The binder covers a broad surface of a Helicobacter peptidase C39-like domain-containing protein: one face of the N-terminal helix, a stretch of loops carrying polar and aromatic side chains, and a largely hydrophobic patch where another helix meets a strand.

Target sequence: MERLQDITLRATVQAQKRYEKVGGQALREFNRDSESYINTCAFKLSYALNYGGMPLKNYMSRQQITSRPIAFQNALILGDKANNNYFMRVKEIRQFLQLKNVWGNADKPYNPKTMTTKQENIDFYNNELSRFNKNGVVAMIISGWSNAGGHITLWNGEDKKFLDYDENLYNNYLLYGNAIVTELYFWELK

The starting design is a 66-residue minibinder with four helices: DEEADEADSAEMLAIIMELLAETDDEEELAELRRLLFIFSQPSARGEAEFIYKQSPRARREKEAQQ

Computed backbone of the complex, before any changes:
Amino acid sequence: MERLQDITLRATVQAQKRYEKVGGQALREFNRDSESYINTCAFKLSYALNYGGMPLKNYMSRQQITSRPIAFQNALILGDKANNNYFMRVKEIRQFLQLKNVWGNADKPYNPKTMTTKQENIDFYNNELSRFNKNGVVAMIISGWSNAGGHITLWNGEDKKFLDYDENLYNNYLLYGNAIVTELYFWELK
Amino acid sequence: DEEADEADSAEMLAIIMELLAETDDEEELAELRRLLFIFSQPSARGEAEFIYKQSPRARREKEAQQ
Repeated sequence: MERLQDITLRATVQAQKRYEKVGGQALREFNRDSESYINTCAFKLSYALNYGGMPLKNYMSRQQITSRPIAFQNALILGDKANNNYFMRVKEIRQFLQLKNVWGNADKPYNPKTMTTKQENIDFYNNELSRFNKNGVVAMIISGWSNAGGHITLWNGEDKKFLDYDENLYNNYLLYGNAIVTELYFWELK
Repeated sequence: DEEADEADSAEMLAIIMELLAETDDEEELAELRRLLFIFSQPSARGEAEFIYKQSPRARREKEAQQ
């Protein structure tokens, strides 16, 4: 218990350093409720889109950009000094991408793929996803995860891997652990 | 600094992996796996680079802004 608290404090400090790099409302929201935002995957994807040539503000109306709090489906995200926008929850960025004026419905056949058991997760990875050859954004709803609403990451269709996958760490939630991915969404990078 | 963050993450991952091997408590195992996930994510720079390389649209838009 004491060691877990120490590790959690280290994760909190690391997350805070990431939000400090952009500052603004994102840092203020992290400081208000750091426990809710210790999982930074939505924030990191937002950053990657902003600096990878697909800035989120290009998909927002002026009204969406200036409003806070935005409704769940159109959640704003907190601007930084460079006037970029970030989503801090997986559900919020997923719902934003699903908007017709953004990326729209997720791509078939994963618009979404729905699953109810861990065995279905394992079968899906081994028989379908591991052969999927498109590069894209993957959003996952994970049962039992209330904080941040799941996981969002990138899929490398050439290597057939999540960018954050490391077999030595057993961090593929479709294959390992007790958590069940109940929905998986995919958007191809075009 | 992303290199400093990666070094810190590697240290924490090693500690978490040791603890996963030592504990039998299901609640502690679940929390350790969550922390493992948090520390195992790639850098934002790597993700941005992937998007830039794999999206012709993103590449064109970024070059136009430079």

All structures and binding outcomes here come from computer prediction, not measurement. Each mutant is made from, and compared with, the best design so far, called the template. Residues belong to the binder unless marked as the target's.

Problem: What does E28N, in helix 2, do to the starting design?

Solution: It is predicted to weaken binding. E28 rests against target L4, and with asparagine the binder cannot be placed reliably. The shorter side chain may offer too little hydrocarbon to the leucine.

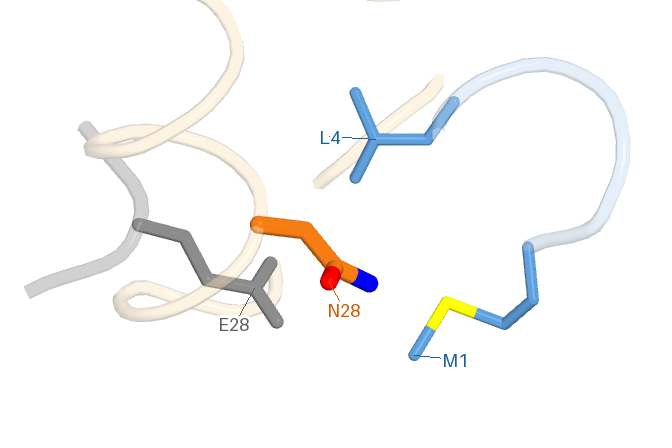
E28N beside target M1 and L4, with the old side chain gray, the new one orange and target residues blue. Throughout, dashed lines are the polar contacts of just the one model drawn; the text goes by what most predictions agree on, which may be fewer bonds.

Problem: How does S55D, in the loop after helix 3, fare?

Solution: This mutant ranks lower. S55 hydrogen bonds to the backbone of target K190, whereas the mutant's position on the target is uncertain. Aspartate adds charge and lacks serine's hydrogen bond donor, and either could matter.

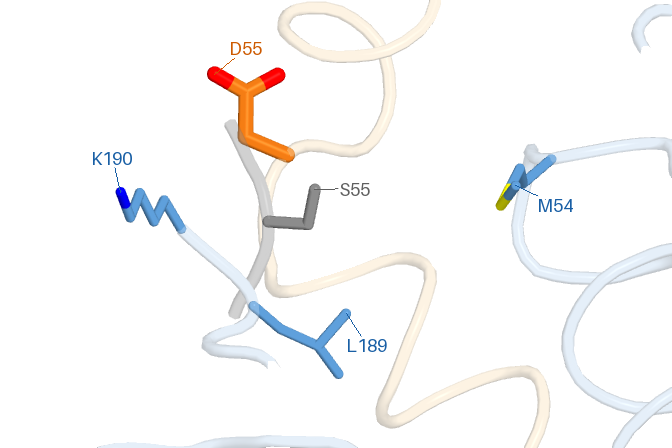
S55D with target M54, L189 and K190.

Problem: What follows from A44G in helix 3?

Solution: The replacement is computed to be unfavorable. A44 touches target Y47, and glycine yields no dependable model of the complex. Removing the methyl group probably sacrifices that contact and loosens the helix.

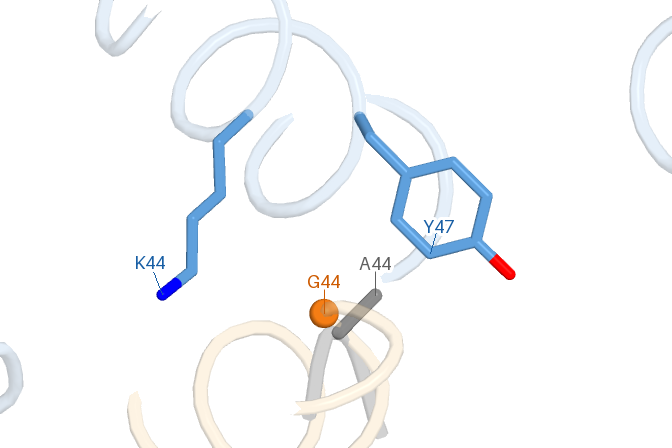
A44G near target K44 and Y47.

Problem: What happens with Q41E, in the loop between helices 2 and 3?

Solution: It is predicted to weaken binding greatly. Q41 hydrogen bonds to target N39 and lies against target C41; with glutamate, no clear binding mode emerges. The two side chains have nearly the same shape, which points to the new charge or the missing amide donor.

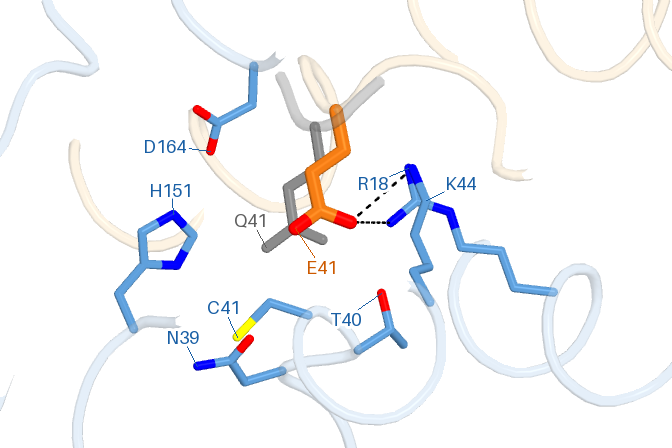
Q41E among target N39, C41, K44, H151 and D164.

Problem: How does E11D, in helix 1, compare with the template?

Solution: It ranks lower. E11 forms a salt bridge with target R10, while the mutant's contacts cannot be assigned with confidence. Aspartate keeps the charge, so its shorter reach or poorer helix propensity may be responsible.

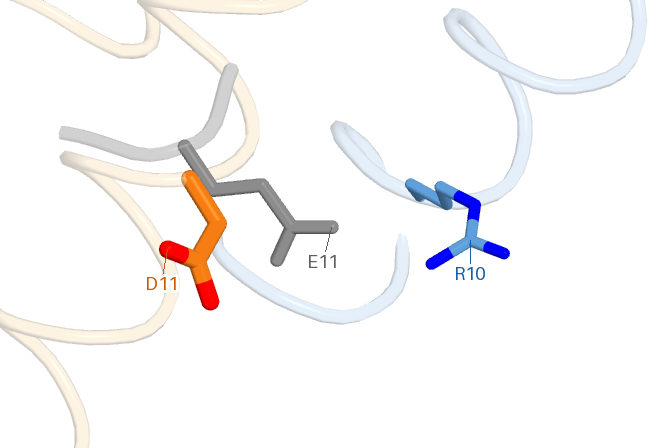
E11D opposite target R10.

Problem: What is the effect of I51W in helix 3?

Solution: It is computed to be highly unfavorable. I51 nestles among target A48, L49, G52, M54, L154 and L189, and the mutant finds no convincing fit. Tryptophan is probably too bulky for this hydrophobic pocket.

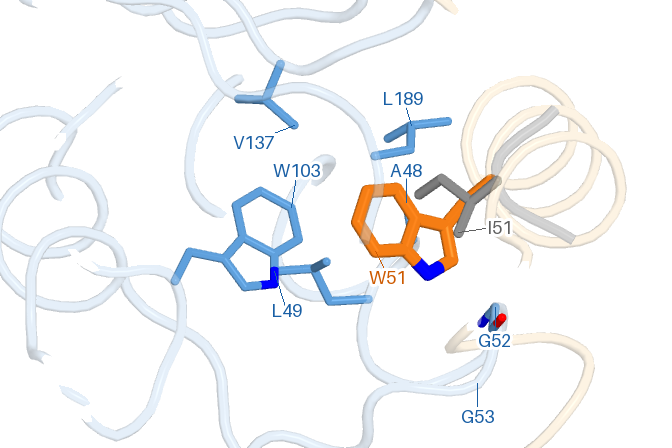
I51W surrounded by target A48, L49, G52 and L189.

Problem: Where does E22A, in helix 1, rank?

Solution: It ranks lower. The salt bridge from E22 to target R3 disappears, and alanine makes no lasting contact. Elsewhere, Q41 loses its hydrogen bond to target N39. New links from D5 to target Q14 and K17 apparently do not compensate.

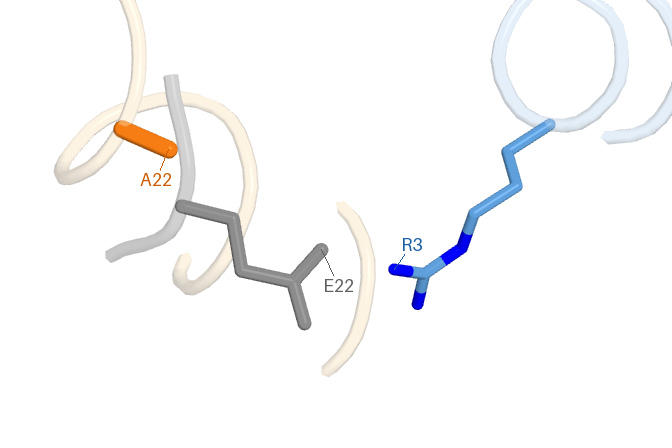
E22A facing target R3.

Problem: What does L35V do in helix 2?

Solution: Binding is predicted to weaken. Leucine sits against target I7, but the shorter valine only grazes target I7 and T8. A few contacts form elsewhere, while S40 and S55 lose their hydrogen bonds to the target and F37 parts from target Y173. Leucine's reach may help seat the helix.

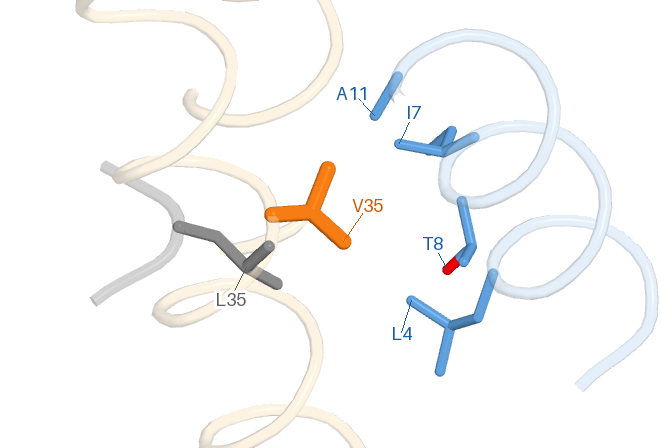
L35V alongside target L4, I7, T8 and A11.

Problem: How does the design respond to A48Q in helix 3?

Solution: Its rank is essentially unchanged, and the template stays. Glutamine keeps alanine's contacts with target A48 and Y51 and adds a hydrogen bond to that tyrosine's backbone. This gain may be offset as L36 leaves target L169 and S40 loses its hydrogen bond to target N171.

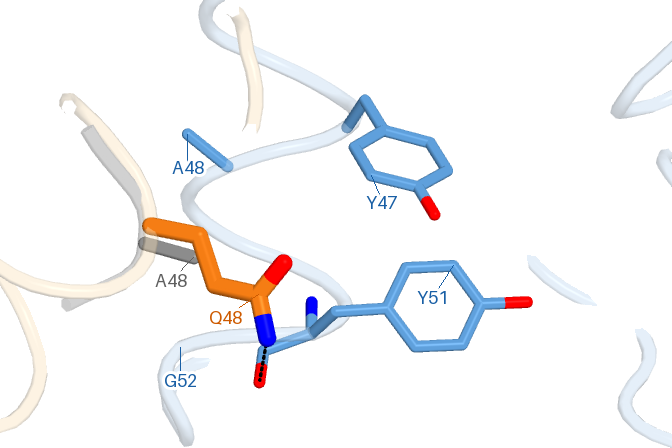
A48Q with target Y47, A48, Y51 and G52.

Problem: What comes of F39Y in helix 2?

Solution: It is computed to be unfavorable. Phenylalanine lies across target R10, A11 and Q14. Tyrosine trades target R10 for I7 and hydrogen bonds to the backbone of target I7 and A11, while Q41 loses its bond to target N39. The new bonds may not repay the cost of burying a hydroxyl.

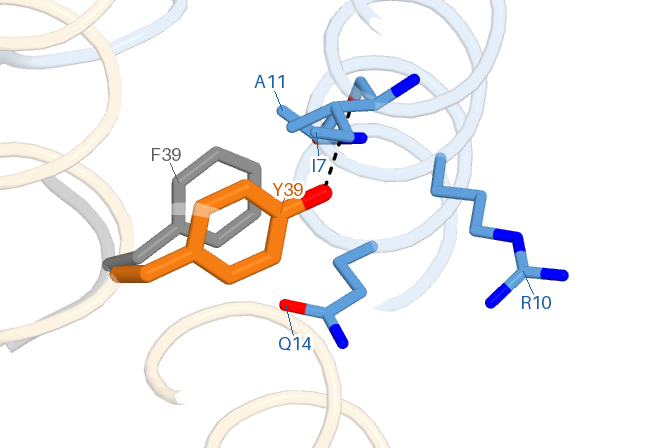
F39Y against target I7, R10, A11 and Q14.

Problem: How does L35Q fare in helix 2?

Solution: This mutant ranks lower. Where leucine meets target I7, glutamine leaves the complex poorly defined. Taken with valine, this suggests that the position needs both length and hydrophobicity.

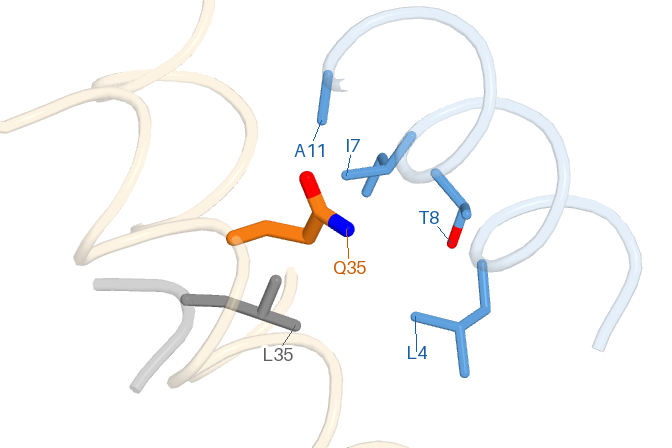
L35Q alongside target L4, I7, T8 and A11.

Problem: What happens with D5E, early in helix 1?

Solution: It is predicted to strengthen binding, and this mutant becomes the template. Aspartate only brushes target Q14 and K21. Glutamate settles against target Q14 and R18 and forms salt bridges with target R18 and K21. One extra methylene seems to bring the charge within reach of this basic patch.

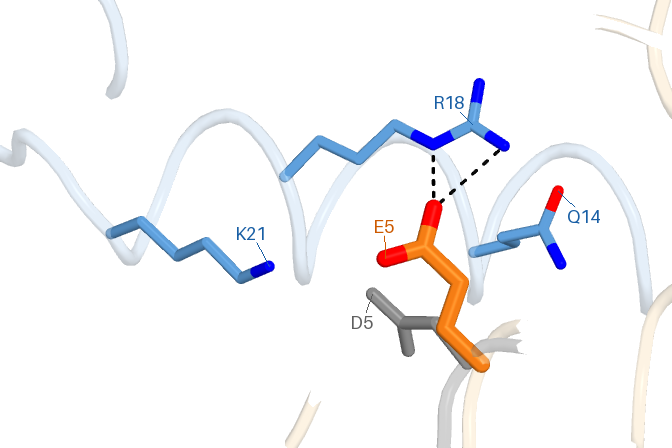
D5E near target Q14, R18 and K21.

Problem: What does the loop replacement Q41D do to the new template?

Solution: The mutant ranks far lower. In the template, Q41 hydrogen bonds to target N39, C41 and K44, the last two through backbone atoms, and touches target H151. Aspartate gives no trustworthy placement. Both acids fare badly here, suggesting a need for the neutral amide, perhaps partly because target D164 is nearby.

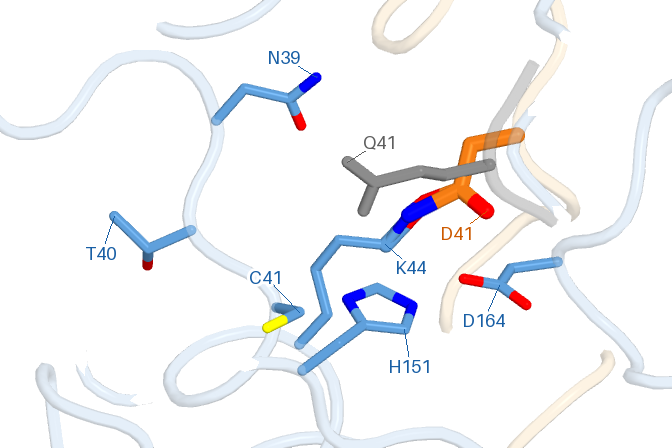
Q41D among target N39, C41, K44, H151 and D164.

Problem: What is the result of E47M in helix 3?

Solution: It is computed to be favorable and joins D5E in the template. Glutamate contacts only target L154, whereas methionine also reaches target K44 and L45. A flexible nonpolar chain probably suits these leucines better than a carboxylate. Helix 1 contacts shift too: E18 replaces E22 in the salt bridge to target R3, and E5 loses its bridge to target K21.

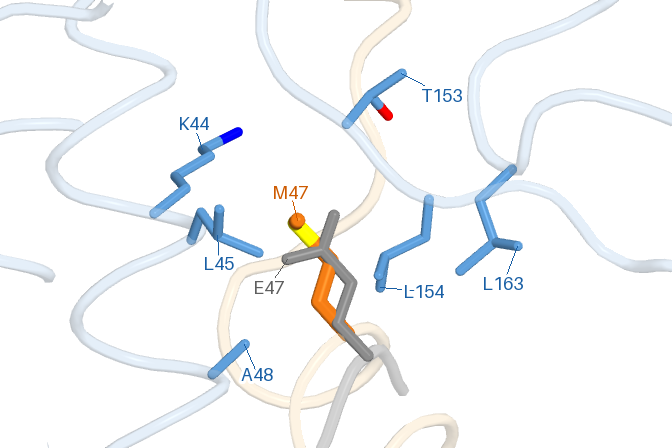
E47M beside target K44, L45 and L154.

Problem: How does A44W, in helix 3, compare?

Solution: It is predicted to weaken binding. Tryptophan keeps alanine's contact with target Y47 and adds target R18, F43 and K44. However, F37 loses target W145, I38 loses target I38, and M47 loses target L45. The large ring may nudge the binder out of position; with glycine also ranking lower, alanine looks the best size tried.

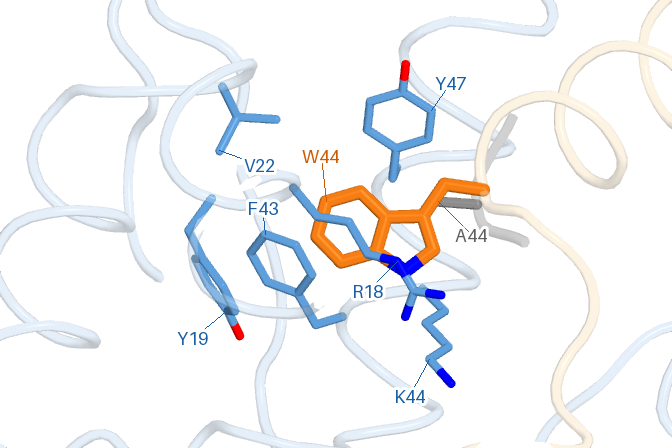
A44W with target R18, F43, K44 and Y47.

Problem: What follows from A48M, one turn along the same helix?

Solution: The mutant ranks higher and becomes the template. Like alanine, methionine lies against target A48 and Y51. Nearby, target K44 gains a hydrogen bond from Q41 and a contact with A44. Since the similarly sized glutamine makes no difference on an earlier template, nonpolar surface may matter more than length alone.

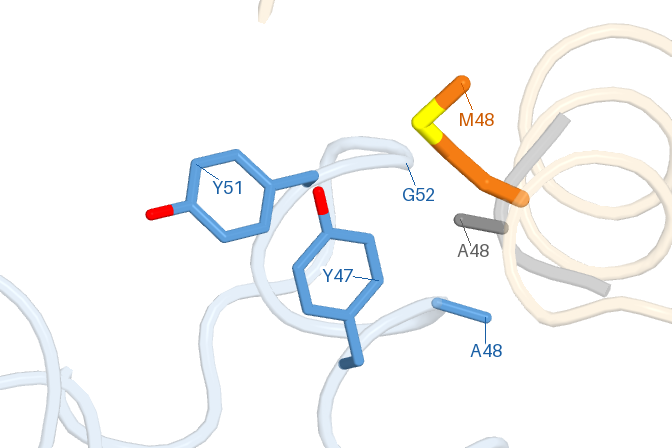
A48M with target Y47, A48, Y51 and G52.

Problem: What is the effect of R34N in helix 2?

Solution: Predicted binding is about the same, and the replacement is not kept. Arginine leans on target N147, while asparagine merely skims target W145. I38 gains a contact with target N39, and F50 loses one with target W155. The arginine's contact appears to contribute little.

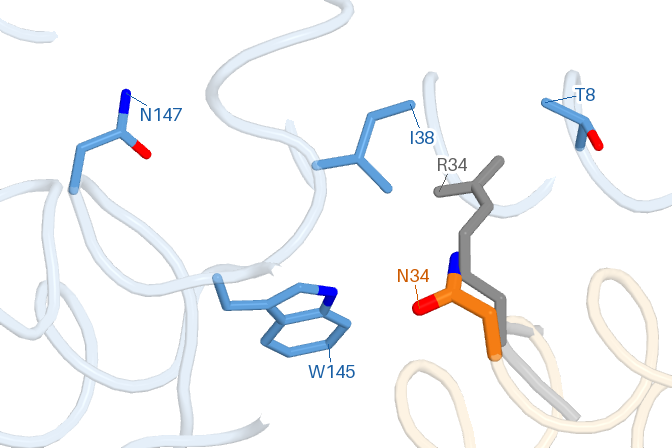
R34N near target T8, I38, W145 and N147.

The best design overall is D5E+E47M+A48M, which ranks far higher than the start: DEEAEEADSAEMLAIIMELLAETDDEEELAELRRLLFIFSQPSARGMMEFIYKQSPRARREKEAQQ

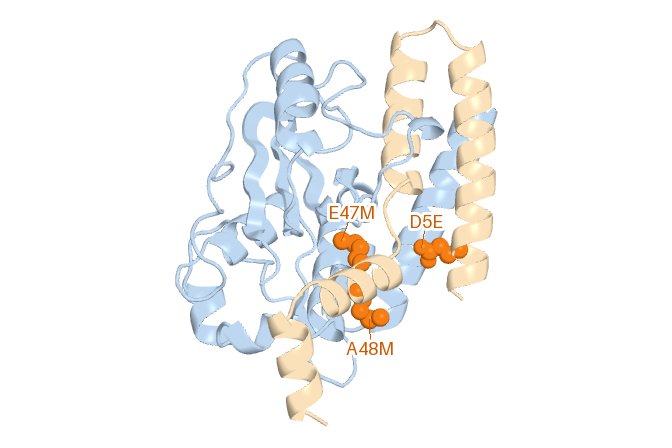
The final complex, with the target pale blue, the binder pale orange and the side chains of D5E+E47M+A48M as orange spheres.

Along the target's N-terminal helix, the predictions favor long acidic side chains beside a nonpolar core. Glutamates at binder positions 5, 11 and 22 pair with target R18, R10 and R3, while L35 and F39 cover the area around target I7. Aspartate at 5 or 11, alanine at 22, asparagine at 28, valine or glutamine at 35, and tyrosine at 39 all rank lower.

In the central loop, the predictions strongly favor neutral glutamine over either acid at 41, facing target N39 and C41. On the hydrophobic patch they favor nonpolar side chains sized to the space: alanine at 44, methionine at 47 and 48, and isoleucine at 51, followed by serine at 55 to bond with the target's backbone. Above all, they argue against negative charge at 41 and a bulky ring at 51.